The target is the serine-protein kinase RsbW from Sporomusa, possibly a single domain of it: MVKKQMILKNNLDELEKLSANLEEFFEENDIAPKILFQVNLVLDELVTNIISYAYPDGLVHEMLIEISFADSTINLTVSDDGVAFDPTTIPEPDLNQSAEERELGGLGIYFVRQNMDCMEYQRLDGRNILFLQKVVGS

The starting binder is a nanobody of 118 residues: EVQLQASGGGLVQPGGSLRLSCAASGITSRIGYVSWYRQAPGKQREVVATILRGGVTNYQDSVEGRFTISRDMAKNTVYLQMNSLKPEDTAVYFCNARISYFSSEEYWGQGTQVTVSS

Modelled complex:
Amino acid sequence: MVKKQMILKNNLDELEKLSANLEEFFEENDIAPKILFQVNLVLDELVTNIISYAYPDGLVHEMLIEISFADSTINLTVSDDGVAFDPTTIPEPDLNQSAEERELGGLGIYFVRQNMDCMEYQRLDGRNILFLQKVVGS
Amino acid sequence: EVQLQASGGGLVQPGGSLRLSCAASGITSRIGYVSWYRQAPGKQREVVATILRGGVTNYQDSVEGRFTISRDMAKNTVYLQMNSLKPEDTAVYFCNARISYFSSEEYWGQGTQVTVSS
């Protein structure tokens, strides 16, 4: 099992740091570029949500992101100490288009659900913890 | 608000090249990612290429290796370099910018026509 932990401040400029760390992790583990794009996009949406809603006090906070790879499976944990928010409760958007036609144009939690094989939320010890899993084919 | 201006379309021969530009103005700091879409006559609009805020890119299989999406942060402009153009690349090309948090807020540029004729 290969594992990487990232600490990001609640600032949109930190998304560049996220991307750099993901690129390094994916290269080290020979994981396909299309999977990198999907995971990066999912994490961008989740981190942006935390930055937008979790910290109404306007102060500097840190988010913890952990990625691991084992048995052809990517495991992600995203945690923050902000206000409690379960993204798995967000309603699905209008689906008058196919998911493939909207893959890159219809982002948000719906896109996260469509691109990850597992998404589970818990609130523990004052932290939101979102667990995600993606099985990487072949 | 964000406003997008797409340009650079034109008529080229098969095997030729074009570079499309998508200049963004307004409150551009909120843009999470930019995509190029295309729509051929009688077909649905489809995504061609996307660049994320952190610089990671993705391409439709039919254009990978021929098209390159890039950006100039100082000019708030995203480019689509199109090489080895084929007649099936003929379409109106649109740029699209999306805000990078949980919303469906997006902005579209005007279309620019690309015609590849033998």
């Amino acid at each position: 099992m290969v594992k990487k932990q990232m600490i990001l401040k609640n600032n949109l400029d930190e998304l560049e740091k996220l991307s750099a760390n993901l690129e390094e992790f994916f290269e080290e583990n020979d994981i396909a570029p299309k999977i990198l794009f999907q995971v990066n996009l999912v994490l961008d949406e989740l981190v942006t949500n935390i930055i937008s809603y979790a910290y109404p006090d306007g102060l500097v906070h840190e988010m913890l992101i952990e990625i691991s790879f084992a048995d052809s499976t990517i495991n992600l944990t995203v945690s923050d100490d902000g206000v409690a928010f379960d993204p798995t409760t967000i309603p699905e958007p209008d689906l008058n288009q196919s998911a493939e036609e909207r893959e890159l144009g219809g982002l948000g939690i719906y896109f996260v659900r469509q691109n990850m094989d597992c998404m589970e939320y818990q609130r523990l010890d004052g932290r939101n913890i979102l667990f995600l899993q993606k099985v990487v084919g072949s | 608000e964000v406003q997008l201006q797409a340009s650079g379309g034109g008529l080229v021969q098969p095997g030729g090249s074009l570079r499309l530009s998508c200049a963004a103005s307004g409150i551009t700091s909120r843009i999470g990612y930019v995509s190029w879409y295309r729509q051929a006559p009688g077909k649905q609009r489809e995504v061609v290429a996307t660049i994320l805020r952190g610089g990671v890119t993705n391409y439709q299989d039919s254009v990978e290796g021929r098209f390159t999406i890039s950006r100039d942060m100082a000019k708030n402009t995203v480019y689509l370099q199109m090489n080895s153009l084929k007649p099936e690349d003929t379409a109106v090309y649109f740029c699209n910018a999306r805000i990078s948090y949980f919303s469906s807020e997006e902005y579209w540029g005007q279309g620019t026509q690309v015609t590849v004729s033998s």

The site is largely helical. The binder's CDR2 loop lies against target Leu15, Lys34, Phe37 and Leu41, while CDR3 reaches target Glu45, Thr48 and Asn49. Residues are numbered sequentially along each chain, not by an antibody scheme. All structures, and all verdicts on whether a substitution helps, harms or preserves binding, are computed rather than measured.

## Variant 1: Thr57

Lysine is put in place of binder Thr57, a CDR2 residue that grazes target Phe37. Predicted affinity is essentially unchanged, and threonine stays. Lysine also only brushes Phe37, suggesting a peripheral position. New backbone hydrogen bonds from binder Tyr101 and Phe102 to target Glu45 bring no net benefit.

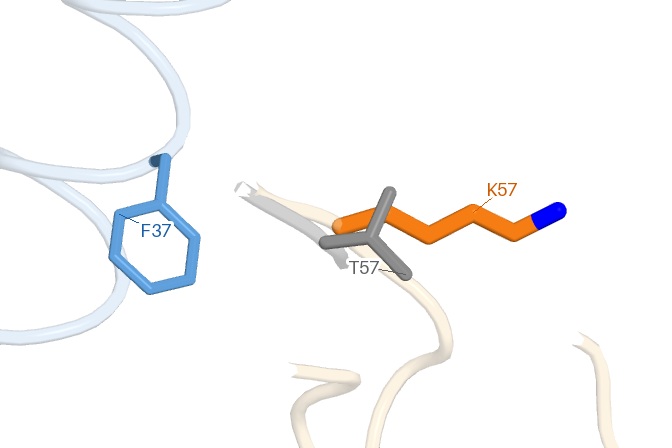
Lysine in place of Thr57 near Phe37, with the old side chain gray, the new one orange and target residues blue. Only one of the repeated predictions is pictured each time, with dashes for its possible hydrogen bonds; the text counts only contacts that most of the models share.

## Variant 2: Leu52

Phenylalanine replaces binder Leu52, which rests on target Phe37, Asn40 and Leu41 from CDR2. The result is a large predicted loss, and leucine is kept. No reliable complex emerges; the rigid ring may not fit the space that leucine fills.

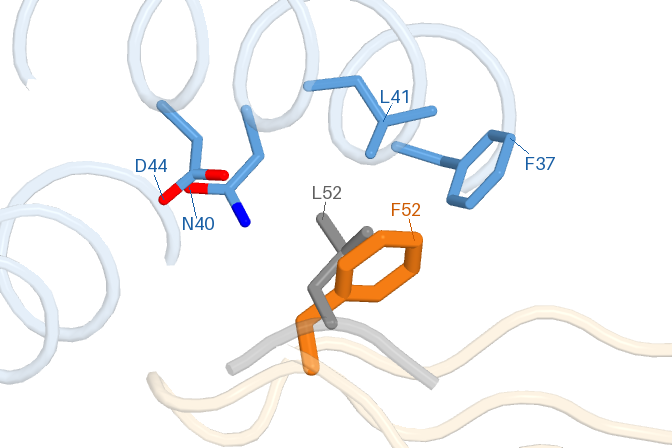
Phenylalanine in place of Leu52, with target Phe37, Asn40, Leu41 and Asp44.

## Variant 3: Thr50

This variant has valine in place of binder Thr50, another CDR2 residue against target Phe37. It ranks far worse and is dropped. Its binding geometry is uncertain, but the two side chains are nearly the same shape, which suggests that threonine's hydroxyl matters.

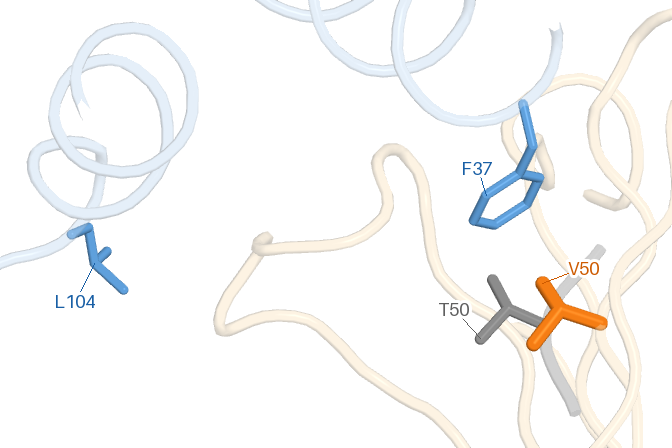
Valine in place of Thr50, with target Phe37 and Leu104.

## Variant 4: Ser104

Glycine replaces binder Ser104, a CDR3 residue with no lasting hold on the target. Predicted affinity is higher, and this becomes the parent sequence. Glycine makes no steady contact either, but binder Tyr33 now packs against and hydrogen-bonds to target Glu45, which also bonds to the backbone of binder Tyr101. Glycine's wider range of backbone angles may let the loop settle differently.

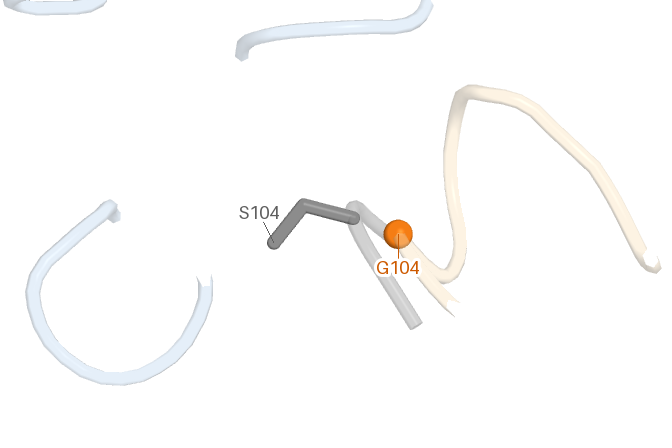
Glycine in place of Ser104, with no target residue near enough to draw.

## Variant 5: Leu52

Valine is put in place of binder Leu52, the contact for target Phe37, Asn40 and Leu41. This is predicted to weaken binding greatly, so leucine remains. The complex cannot be modelled with confidence. Valine is hydrophobic too, but shorter and branched nearer the backbone, so it may fall short of that surface.

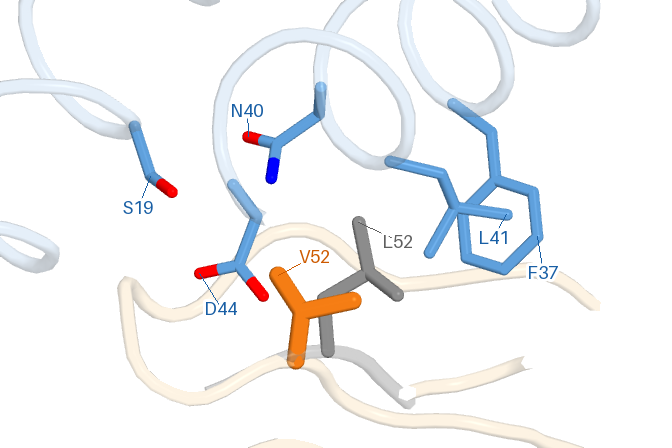
Valine in place of Leu52, with target Ser19, Phe37, Asn40, Leu41 and Asp44.

## Variant 6: Leu52

Serine replaces the same leucine, again opposite target Phe37, Asn40 and Leu41. Predicted affinity is far lower, with no dependable binding mode, and serine is discarded. Larger, shorter and polar replacements all fare badly, implying that this patch needs leucine's shape as well as its hydrophobicity.

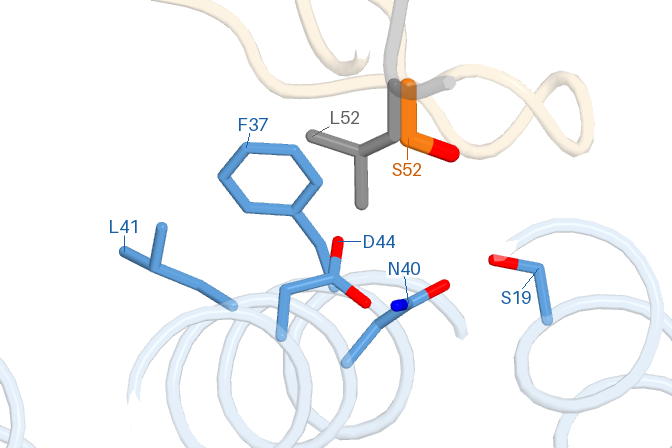
Serine in place of Leu52, with target Ser19, Phe37, Asn40, Leu41 and Asp44.

## Variant 7: Gly104

Here arginine stands in place of binder Gly104, which has no steady target contact. A large predicted loss follows, and glycine is retained. No trustworthy structure shows why, but a long, charged side chain could crowd the loop or remove the freedom that glycine offers.

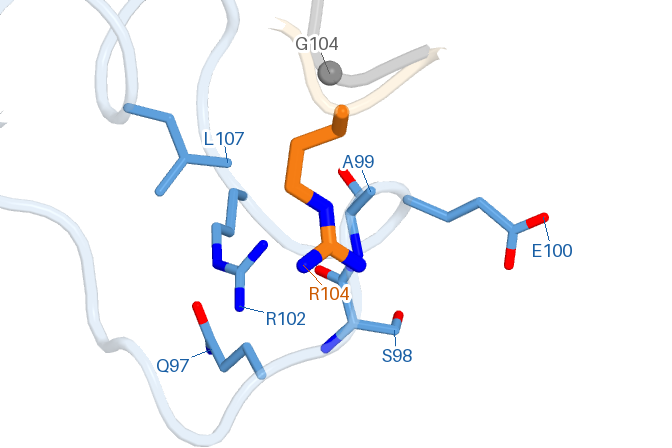
Arginine in place of Gly104, laid onto the parent's pose near target Gln97, Glu100, Arg102 and Leu107.

## Variant 8: Phe102

Alanine replaces binder Phe102 in CDR3. The phenylalanine lies against target Glu45, Asn49, Gly105, Gly108 and Ile109, and its backbone hydrogen-bonds to Glu45 and Gly105. The variant ranks about the same, and the parent sequence stands. Alanine loses the packing but keeps the backbone bonds, which may therefore matter more than the ring.

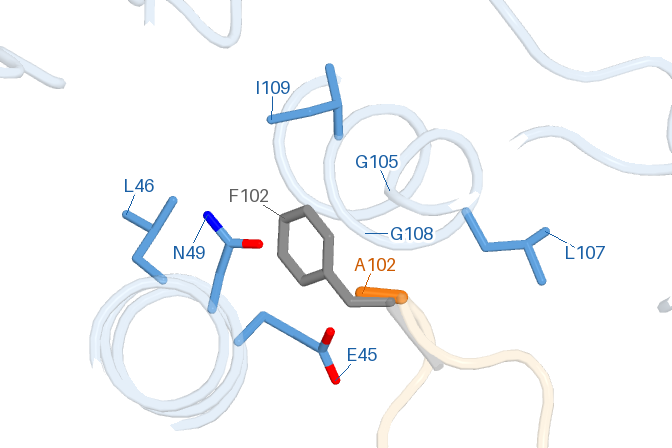
Alanine in place of Phe102, with target Glu45, Asn49, Gly105, Gly108 and Ile109.

## Variant 9: Asn58

Aspartate is put in place of binder Asn58, which hydrogen-bonds to target Lys34 and rests on Phe37 from CDR2. The substitution is predicted to strengthen binding and is carried forward. Aspartate keeps the Phe37 contact and forms a salt bridge with Lys34. The likely advantage is a complementary charge with almost no change in shape.

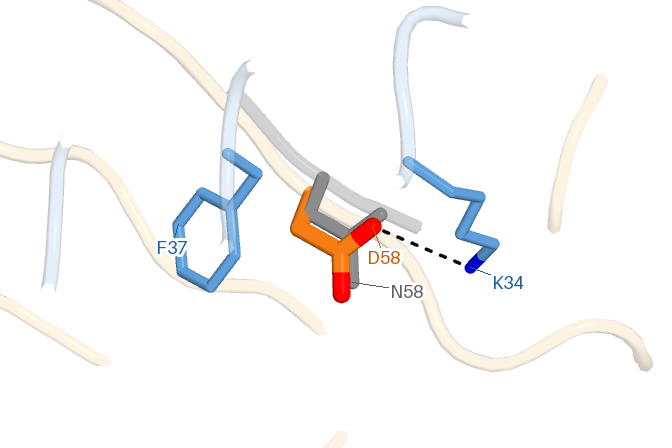
Aspartate in place of Asn58, with target Lys34 and Phe37.

## Variant 10: Phe102

Leucine replaces binder Phe102, with its packing around target Asn49 and backbone bonds to Glu45 and Gly105. Predicted affinity is lower, so phenylalanine stays. Leucine leans on target Asn49 and Tyr53, and the backbone bonds disappear. Since alanine keeps them at no predicted cost, their loss is a plausible explanation.

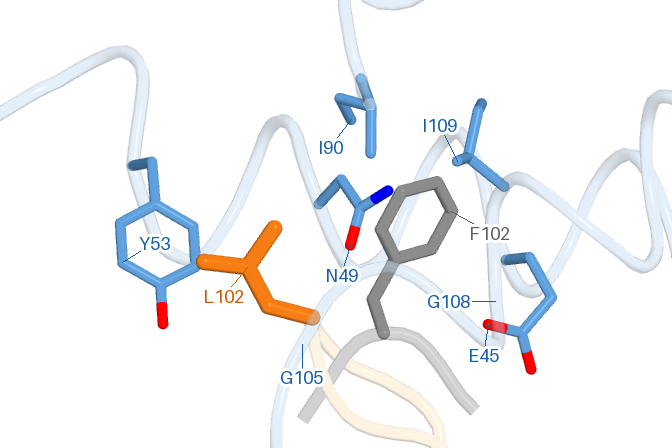
Leucine in place of Phe102, with target Glu45, Asn49, Tyr53 and Gly105.

## Variant 11: Tyr101

Histidine is put in place of binder Tyr101, a CDR3 residue that covers target Leu41, Glu45 and Phe111 and bonds to Glu45 through its backbone. There is little predicted change, and the parent sequence is kept. Histidine touches only Glu45, while binder Tyr33 loses Glu45 and binder Phe102 loses its packing on target Gly105. Tyrosine's broad contact apparently contributes little overall.

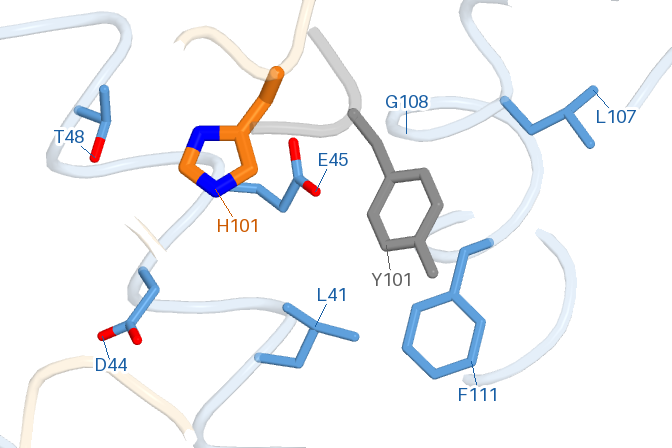
Histidine in place of Tyr101, with target Leu41, Glu45 and Phe111.

## Variant 12: Phe102 and Ser103

This variant has leucine in place of binder Phe102 and arginine in place of Ser103. The phenylalanine anchors its backbone to target Glu45 and Gly105; the serine just grazes target Leu104. The pair ranks far worse and is set aside. Arginine hydrogen-bonds to target Asn49 and rests on Tyr53 and Phe85, and leucine packs around Glu45 and Ile109. However, the backbone bonds are gone, as is the salt bridge from binder Asp61 to target Lys34. The new contacts seem not to compensate.

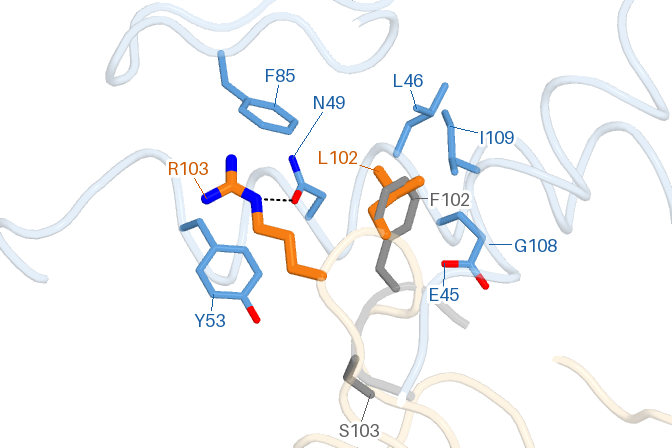
Leucine and arginine in place of Phe102 and Ser103, with target Glu45, Asn49, Tyr53 and Phe85.

## Variant 13: Asp58 and Phe102

Valine replaces binder Asp58, the partner of target Lys34, and leucine replaces Phe102, next to target Glu45 and Gly105. Predicted affinity falls sharply, and neither is adopted. No convincing complex is found. Valine cannot form the salt bridge, which may compound the loss predicted for leucine alone.

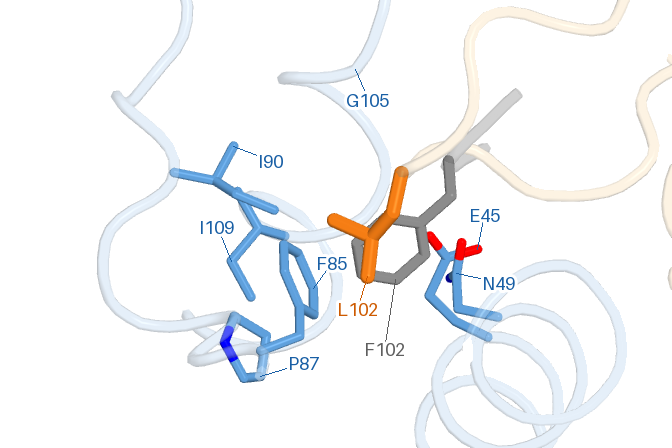
Leucine in place of Phe102, with target Glu45, Asn49, Gly105 and Ile109.

## Variant 14: Ser103

Arginine alone is put in place of binder Ser103, which skims target Leu104. This is predicted to weaken binding greatly, and serine remains. Arginine finds no steady partner, and binder Phe102 loses its packing on target Gly105. The contacts hardly explain so large a loss, though bulk here may disturb the loop.

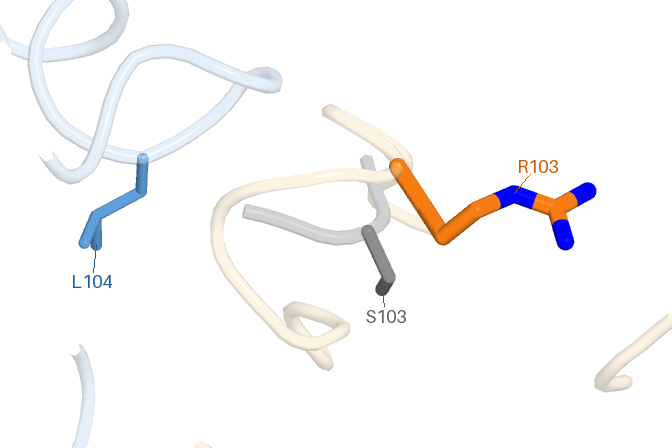
Arginine in place of Ser103, near target Leu104.

## Variant 15: Tyr33 and Phe102

Valine replaces binder Tyr33 in CDR1, which touches target Leu41 and hydrogen-bonds to Glu45, while glutamine replaces Phe102, also bonded to Glu45. The combination gives a large predicted loss and is dropped. The binder shifts: valine barely reaches the target, glutamine bonds to target Asn49, and binder Val56 leaves target Glu23 and Leu36. A new salt bridge from binder Arg98 to target Glu45 apparently cannot offset this, and neither substitution can be singled out.

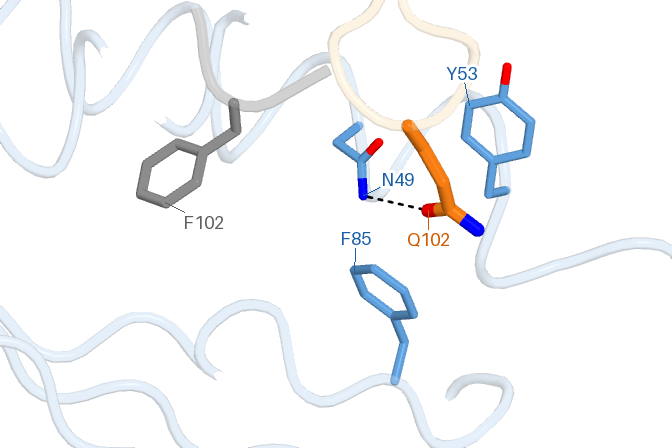
Glutamine in place of Phe102, with the old binder laid onto the new pose beside target Asn49, Tyr53 and Phe85.

## Variant 16: Arg53 and Asp58

Two CDR2 residues change, with tryptophan in place of Arg53 and tyrosine in place of Asp58. The arginine bonds to the backbone of target Leu12 and pairs with Asp13; the aspartate pairs with target Lys34. Predicted affinity is far lower, so the parent sequence stands. The binder moves, and the rings keep the packing on target Leu12, Leu15 and Phe37 but none of those polar bonds. Their combined loss probably matters, although binder Arg30 takes over Asp13.

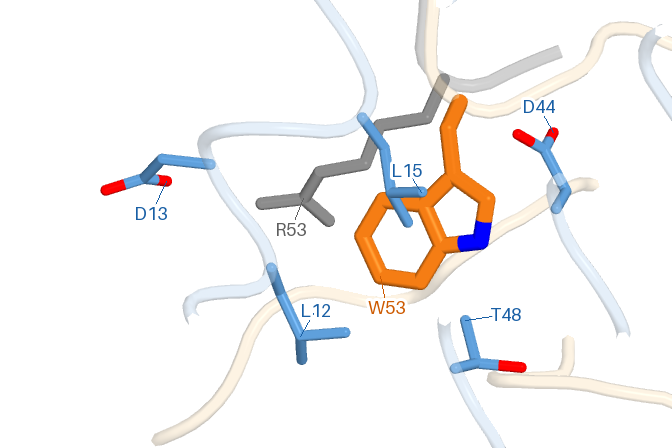
Tryptophan in place of Arg53, with target Leu12, Asp13 and Leu15.

## Variant 17: Arg98 and Tyr101

Alanine replaces binder Arg98, a CDR3 residue without steady target contact, and glycine replaces Tyr101, which covers target Leu41, Glu45 and Phe111. The variant ranks better and becomes the parent sequence. In a shifted pose, alanine brushes target Gly105 and Gly106, glycine keeps the backbone bond to Glu45, and binder Ser100 gains Glu45 and Thr48. Binder Tyr33 loses Glu45, and Arg53 its bond to target Leu12. A slimmer loop may seat more easily, but the credit belongs to the pair.

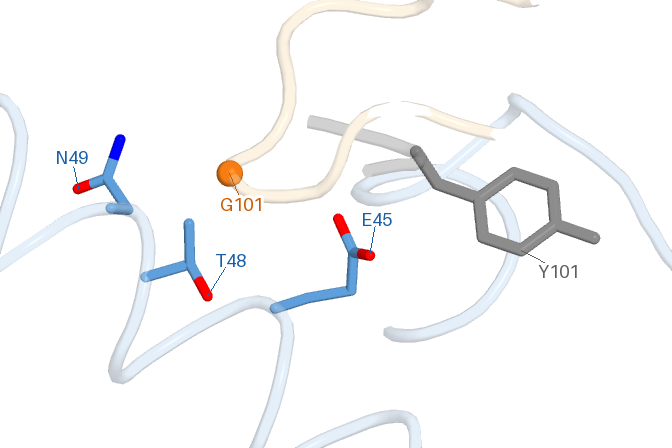
Glycine in place of Tyr101, with the old binder laid onto the new pose beside target Glu45, Thr48 and Asn49.

## Variant 18: Ser100

Glycine is put in place of binder Ser100, which hydrogen-bonds to target Glu45 and rests on Thr48. The result is a predicted gain, and glycine is kept. It scarcely touches either residue, but binder Tyr33 recovers its hydrogen bond to Glu45, and binder Arg53 again bonds to target Leu12 and Asp13. Giving up one local bond may allow a better fit across the site.

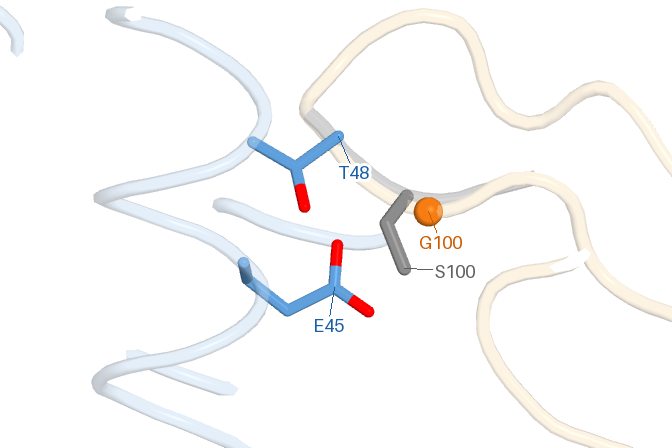
Glycine in place of Ser100, with target Glu45 and Thr48.

## What the target asks of a binder

Variant 18 is the best design, ranking far better than the start with a confidently predicted interface. It carries Asp58, Ala98, Gly100, Gly101 and Gly104.

Final sequence: EVQLQASGGGLVQPGGSLRLSCAASGITSRIGYVSWYRQAPGKQREVVATILRGGVTDYQDSVEGRFTISRDMAKNTVYLQMNSLKPEDTAVYFCNAAIGGFSGEEYWGQGTQVTVSS

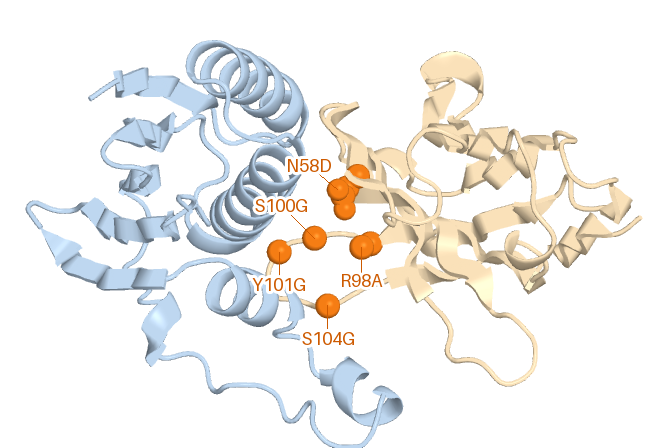
The final complex, with the target pale blue, the binder pale orange and side chains that differ from the start as orange spheres.

The predictions favor a closely fitted CDR2 around target Phe37, with binder Thr50 and Leu52 left intact and Val56 alongside. Complementary charges flank this patch: binder Asp58 and Asp61 meet target Lys34, and binder Arg53 meets target Asp13.

Target Glu45 is best served by hydrogen bonds, from binder Tyr33 and the backbone of Gly101. The predictions favor small residues in CDR3, with glycine at 100 and 104 and the Ala98–Gly101 pair. Binder Phe102 ends up against target Leu46, Phe85, Pro87, Ile90 and Ile109, although alanine is tolerated there in an earlier parent sequence.

They argue against reshaping binder Leu52, valine at 50, leucine at 102, arginine at 103 or 104, and trading the charged CDR2 pair for aromatic rings.